Mutating an antibody Fv against a MutT/NUDIX family protein

A tryptophan in an acidic loop is the most distinctive residue of this site on a MutT/NUDIX family protein from Planococcaceae. All structures and binding effects described here are computed predictions, not measurements.

Target sequence: MEMSNWKGAAGVCINEKNEVLLVLQGVPGEEKKWTVPAGGIEGAETVEQCCTREFFEETGLSVRVIEKLSTRAGEYEDSKVSFEVVYFKVEVTGGEIVLHREDEWIADVAWKPIAEIRELEMTYPDDAELIESLAVQ

Starting Fv: VH: EVQLVESGGGLVQPGGSLRLSCAASGFTFRKLNTHWVRQAPGKGLEWVASISYRGSYTSYADSVKGRFTISADTSKNTAYLQMNSLRAEDTAVYYCARSYPFFPLAALFYWGQGTLVTVSS VL: DIQMTQSPSSLSASVGDRVTITCRASQSIGDFLAWYQQKPGKAPKLLIYSATKLHSGVPSRFSGSRSGTDFTLTISSLQPEDFATYYCQQTLDVVGGRYTFGQGTKVEIK

Structure prediction before any mutation:
Amino acid sequence: MEMSNWKGAAGVCINEKNEVLLVLQGVPGEEKKWTVPAGGIEGAETVEQCCTREFFEETGLSVRVIEKLSTRAGEYEDSKVSFEVVYFKVEVTGGEIVLHREDEWIADVAWKPIAEIRELEMTYPDDAELIESLAVQ
Amino acid sequence: EVQLVESGGGLVQPGGSLRLSCAASGFTFRKLNTHWVRQAPGKGLEWVASISYRGSYTSYADSVKGRFTISADTSKNTAYLQMNSLRAEDTAVYYCARSYPFFPLAALFYWGQGTLVTVSS
Amino acid sequence: DIQMTQSPSSLSASVGDRVTITCRASQSIGDFLAWYQQKPGKAPKLLIYSATKLHSGVPSRFSGSRSGTDFTLTISSLQPEDFATYYCQQTLDVVGGRYTFGQGTKVEIK
């Protein structure tokens, strides 16, 4: 029996200036796009542990999970492969932004003003609405 | 520039063992998945094994399952293929290759130059 | 395992010809297919990923297409440097996945 389920986590981190932390990434030769730090579950970790681990690996910042925001799920065309991404609100607990320039697939890690989010090329454009909803706080 | 370098190939008798290494230069071994692909003399490409960048998920071709073990050491920026109970049909050039962590993208963007394994009595 | 059936196994063509190589998957794999070029004595190199996306630095005469489980690599105007063997690979199985190759197509220029 072949069944493929991909599960991952994404972290939405907003500072007191209403800026969200984003990563500019993509394969070489494609236009890189902005996304919240995210990645797939590894081993026996929980989805929360995945979120904090991926956030650190991609940004250099240590974070803690505050609350679950939403889940994005779907199925790739007629391939029988499904995916699920859990979005968390996170807050910085330490570290410094680190851009690993030797990783050709990451071009930038930056705080971006939420007021300008609709002007960014986002990998997942629907993330903009979620991010904007958190700035009201 | 990213370069992958395989090592550990050589001549071995049937039933013997070898350990192949795949070292990366010009970047860290942080989030790229590693794959081994072999090519017997005059033949096509055969996928052998894959490992996720943190080592949590492994997969093997049926022809090598139970005999080969793929592993990774992120502190050394290196992946390994332990080959046990070698057979004549394992004779091939062994390439390491890497894919990006963008689910579900598993295309092999980086390739090493290959290391020859010869299994012969 | 998903079997990738590649055809033809070899072909001869002249410079300037349009060359078409096909690959059929034994089951649905969506767009998750890659094409590679391998020259004698060299490692393979990626030409196309996700069925249709041209890898950086690959000449625009190369293109890929999909119809269901049938995939095509096209070289619109064959050049002398395109003498090589071409492979398809299914790239769908991402968790515990198995990434099988087609048998290859040798392109000879005459």

That tryptophan is W105, and the site also includes helix residues R53, E54, E57 and E58. Binder residues are marked heavy or light, and unmarked residues belong to the target. Numbering is sequential along each chain. Each mutant is compared with the reference, the best design so far.

The first mutant combines heavy Y53->W with light L92->F. The tyrosine hydrogen-bonds to R53, E54 and E57, and the leucine rests against S79 and V81. This variant of the reference is predicted to be a far weaker binder. It cannot be placed reliably on the target, so its contacts are unknown, though either larger ring may fit poorly.

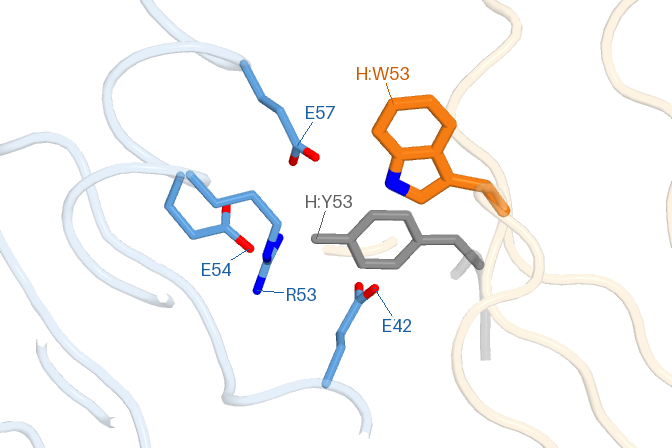
Heavy Y53->W beside E42, R53, E54 and E57, with the old side chain gray, the new one orange and target residues blue. Only one of the repeated predictions is pictured each time, with dashes for its possible hydrogen bonds; the text counts only contacts that most of the models share.

Heavy Y100->R, light G30->S and light L92->I replace a tyrosine lying against V27, P28 and W105, a glycine grazing S79, and the leucine at S79 and V81. The combination is of interest because it improves predicted binding, and it becomes the reference. The arginine keeps only W105, the isoleucine keeps V81, and the serine brushes Y76, E77 and S79. W105 trades heavy K31 and P101 for heavy F109 and Y110, aromatic partners that may suit its indole better.

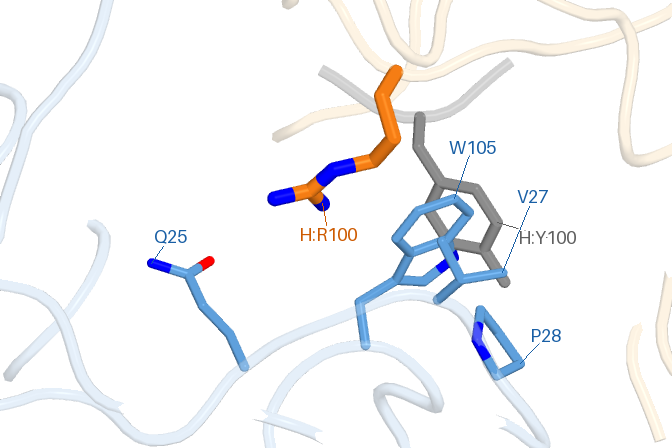
Heavy Y100->R with Q25, V27, P28 and W105.

Heavy R54->L is paired with heavy F103->P. The arginine lies against E42 and R53 and forms a salt bridge with E57, while the phenylalanine contacts W6, Y76 and V81. The pair is expected to leave the Fv better able to bind, and both mutations are kept. Leucine preserves the packing without putting a positive charge beside R53, which may outweigh the lost salt bridge. The proline retains Y76, and its contribution cannot be separated.

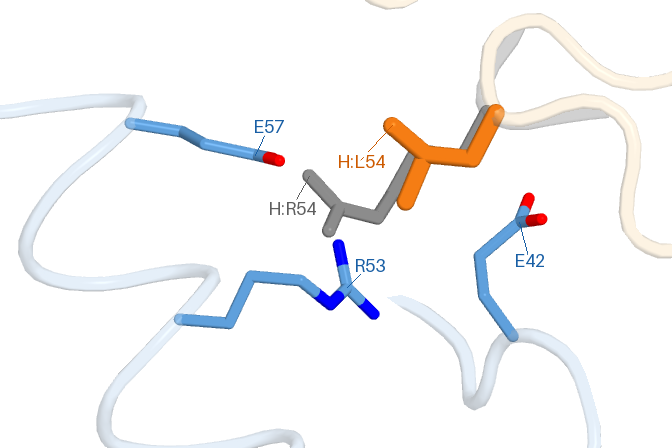
Heavy R54->L with E42, R53 and E57.

Heavy F29->H and heavy F102->D replace two phenylalanines. The first contacts D103, W105 and I106 and hydrogen-bonds to D103 through its backbone; the second touches W6. The mutations leave the Fv a stronger predicted binder and join the reference. Histidine keeps the packing and bonds to D103 through its side chain, so a polar ring plausibly suits this partly acidic, partly hydrophobic spot. The aspartate still touches W6.

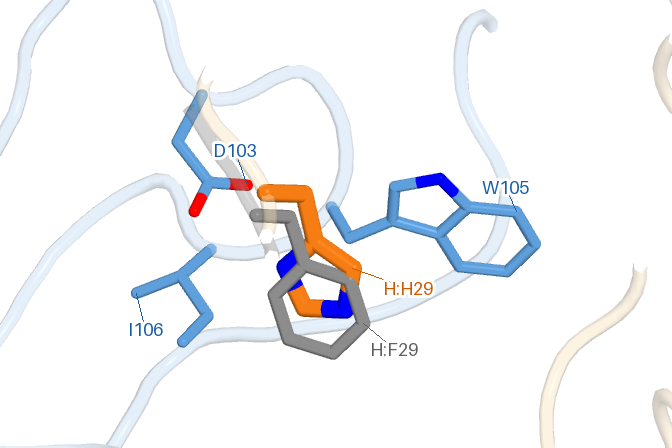
Heavy F29->H with D103, W105 and I106.

Heavy Y110->E and light G96->Y alter a tyrosine hydrogen-bonded to E104 and W105 and a glycine just reaching S4. After these mutations, computed affinity is much lower. Neither new residue holds a steady target contact. The lost hydrogen bonds and an added negative charge near the acidic loop are likely causes, although replacing glycine could also strain the light-chain loop.

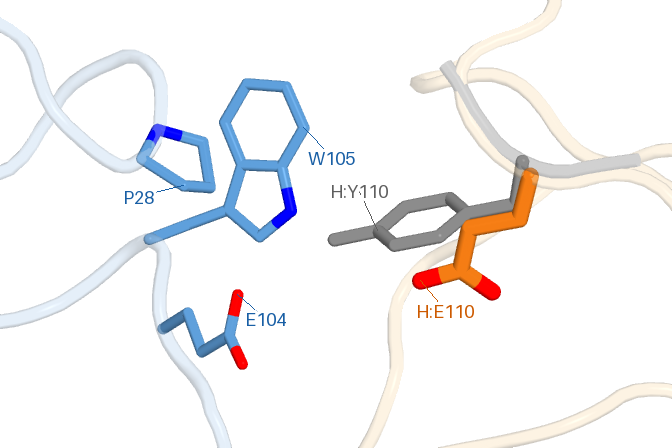
Heavy Y110->E with P28, E104 and W105.

The next mutant carries heavy D102->T, heavy P104->F and light S56->D. The aspartate contacts W6, the proline grazes Y76, and the serine lies against G29. This variant is a weaker predicted binder than the reference. The W6 and G29 contacts persist, and the phenylalanine only brushes Y124. These small shifts do not clearly explain the decline.

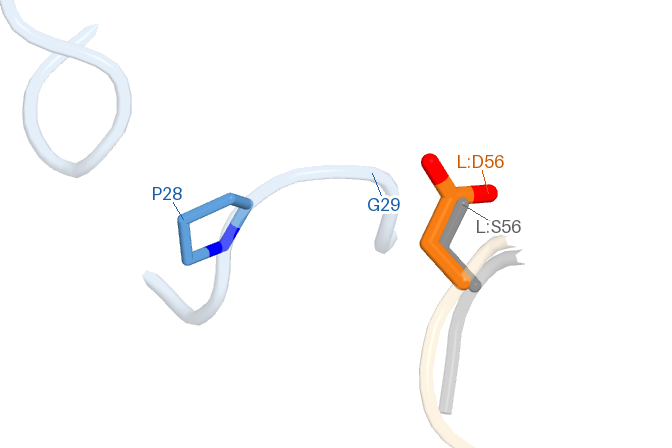
Light S56->D with P28 and G29.

Heavy S52->N, L54->G and S56->T all fall in CDR-H2. Both serines hydrogen-bond to E42, heavy S56 also bonds to the G43 backbone, and the leucine covers E42 and R53. The set is notable because it severely impairs modelled binding. Asparagine and glycine make no lasting contact, and threonine holds only G43. Releasing E42 at these positions probably accounts for much of the loss.

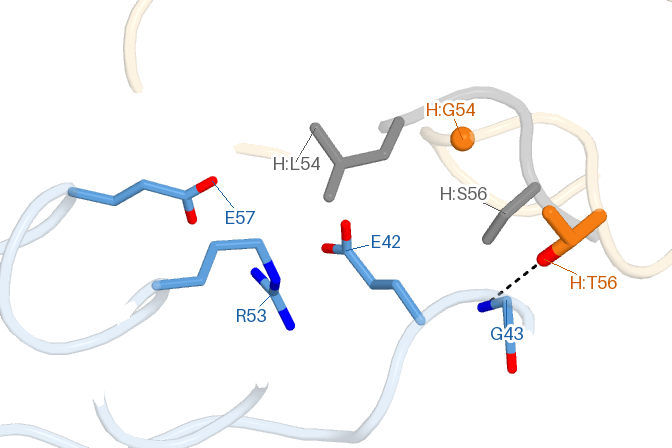
Heavy S56->T and heavy L54->G with E42, G43, R53 and E57.

Heavy L54->N comes with light L54->K and light D93->Y. The heavy-chain leucine sits against E42 and R53, whereas the light-chain residues only skim E30 and S4, respectively. This mutant is expected to be far less able to bind. The asparagine hydrogen-bonds to E42 but leaves R53, and heavy S52 loses its own bond to E42, which may be a poor exchange. The lysine still skims E30, and the tyrosine finds no steady partner.

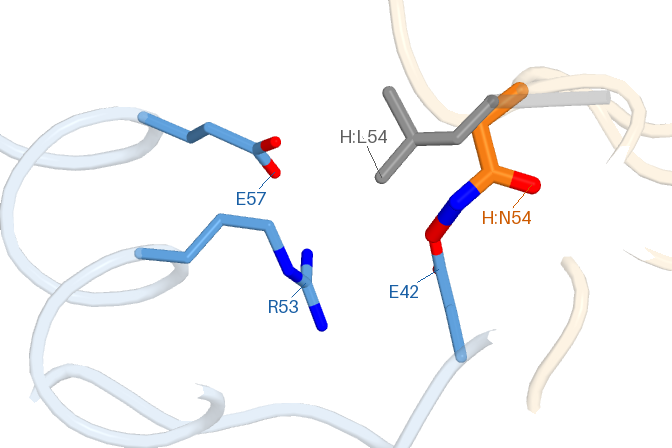
Heavy L54->N with E42, R53 and E57.

Heavy P103->I and light S56->Q replace a proline that contacts W6 and Y76 in the reference and the serine at G29. They leave the Fv an about equally good binder by prediction, and the reference stays. Both new residues keep the same partners, suggesting some tolerance here. Heavy T28 loses H100 and D103, so those contacts appear dispensable.

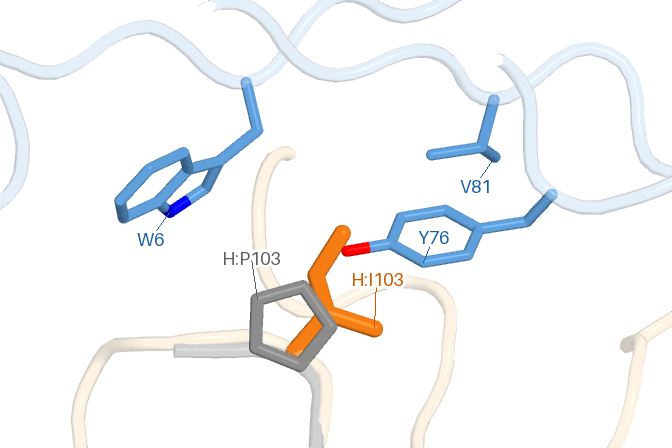
Heavy P103->I with W6, Y76 and V81.

Heavy P104->M and light I29->Q change residues in marginal contact with Y76 and S79, respectively. With both in place, predicted affinity is much lower. Methionine settles against Y76, and glutamine grazes D78 and S79. The contacts do not explain the drop; the original residues may help shape their loops.

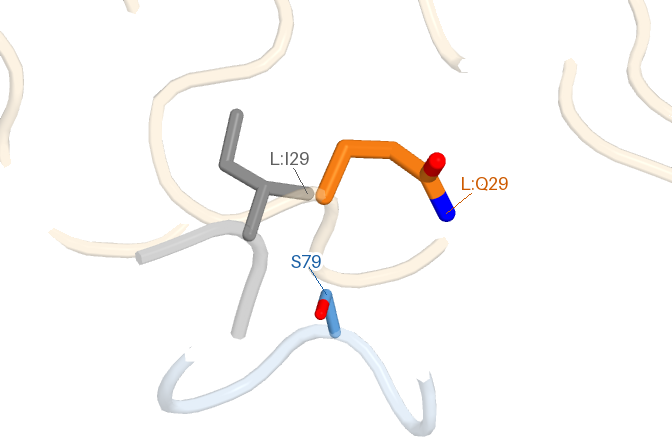
Light I29->Q with S79.

Heavy H29->N and heavy L54->V shorten the histidine at D103, W105 and I106 and the leucine at E42 and R53. The resulting variant is modelled as a far weaker binder. Asparagine loses I106 and the hydrogen bond to D103, valine loses R53, and heavy Y110 no longer bonds to E104. The smaller side chains may simply lack the reach.

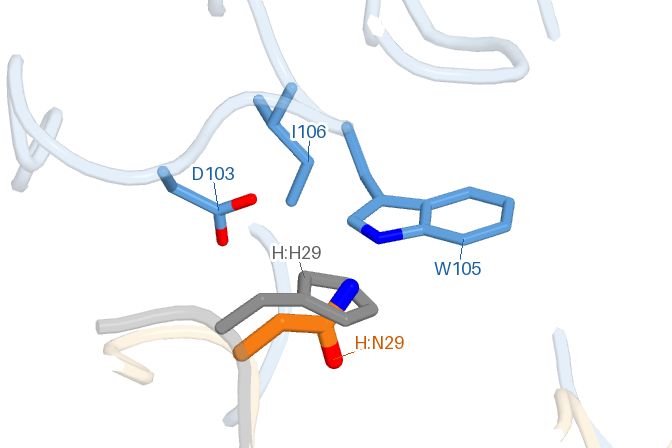
Heavy H29->N with D103, W105 and I106.

Heavy F109->N and light S30->V replace a phenylalanine against V27 and W105 and a serine against Y76 and E77. The pair merits attention because it sharply impairs predicted binding. Valine keeps the serine's partners, but asparagine leaves V27 and scarcely reaches W105. Lost aromatic packing is therefore the likelier cause.

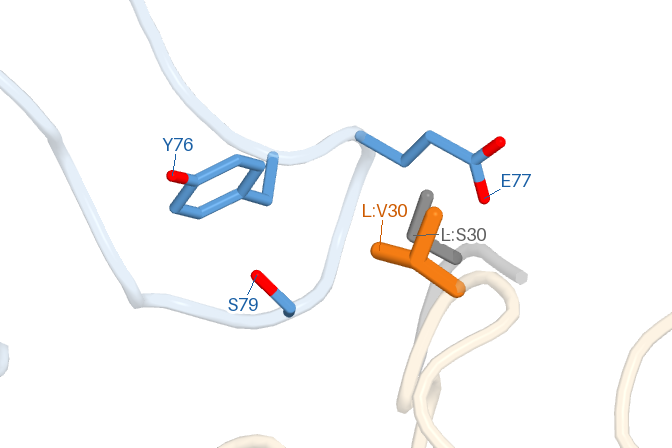
Light S30->V with Y76, E77 and S79.

Heavy Y53->W returns, now with light S30->K. The tyrosine lies against E42 and E57 and hydrogen-bonds to R53, E54 and E57, while the serine contacts Y76 and E77. The mutations are expected to leave the Fv much less able to bind. Tryptophan bonds to E42 and touches E57 but loses the hydrogen bonds to the helix. A new salt bridge from the lysine to E75 apparently cannot compensate.

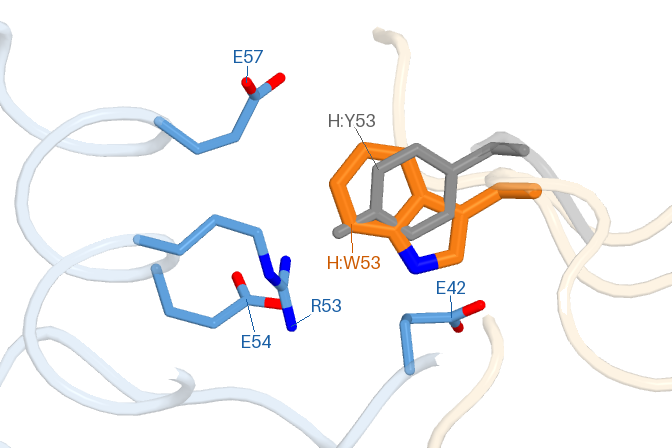
Heavy Y53->W with E42, R53, E54 and E57.

Heavy Y53->K and light I92->E replace the same helix-bonded tyrosine and the isoleucine on V81. They leave the Fv a weaker predicted binder. Lysine forms salt bridges with E54 and E57 but sits near the positive R53. Glutamate contacts S79 and V81 and bonds to the K80 backbone. A hydroxyl that both donates and accepts hydrogen bonds may suit the mixed charges better, although a charge beside V81 could also be costly.

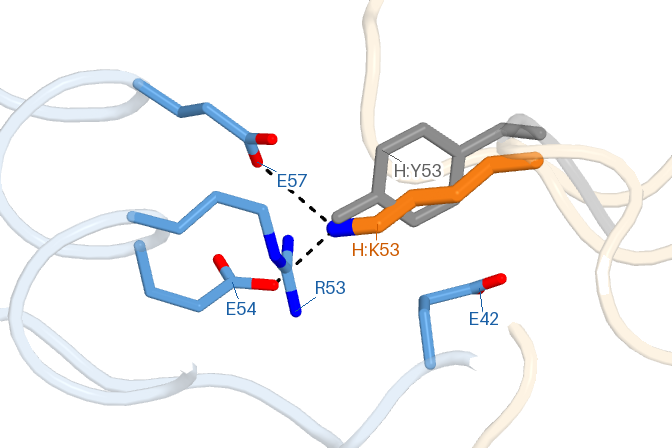
Heavy Y53->K with E42, R53, E54 and E57.

The best design overall carries heavy F29->H, R54->L, Y100->R, F102->D and F103->P, with light G30->S and L92->I. It is predicted to bind far better than the starting Fv, and its interface is modelled with confidence.

Final Fv: VH: EVQLVESGGGLVQPGGSLRLSCAASGFTHRKLNTHWVRQAPGKGLEWVASISYLGSYTSYADSVKGRFTISADTSKNTAYLQMNSLRAEDTAVYYCARSRPDPPLAALFYWGQGTLVTVSS VL: DIQMTQSPSSLSASVGDRVTITCRASQSISDFLAWYQQKPGKAPKLLIYSATKLHSGVPSRFSGSRSGTDFTLTISSLQPEDFATYYCQQTIDVVGGRYTFGQGTKVEIK

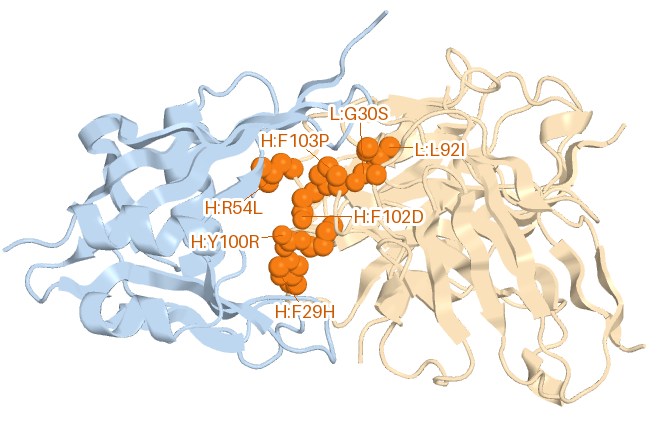
The final complex, with the target pale blue, the binder pale orange and side chains that differ from the start as orange spheres.

No mutation is tested alone, so preferences at single positions are inferences. Around W105, the predictions favor rings: histidine at heavy 29 bonding to D103, phenylalanine at heavy 109 reaching V27, and tyrosine at heavy 110 bonding to E104 and W105, with heavy R100 alongside. At the helix and E42, they favor tyrosine at heavy 53, an uncharged side chain with leucine's reach at heavy 54, and serines at heavy 52 and 56. Heavy K31, never varied, supplies salt bridges to E54 and E58. Nonpolar packing completes the interface, with proline or isoleucine at heavy 103 on W6 and Y76, and isoleucine at light 92 on V81.

The predictions disfavor positive charge beside R53, tryptophan at heavy 53, glutamate at heavy 110, smaller side chains at heavy 29, 54 or 109, and replacement of heavy P104. In these mutants, a new salt bridge does not make up for losing established hydrogen bonds.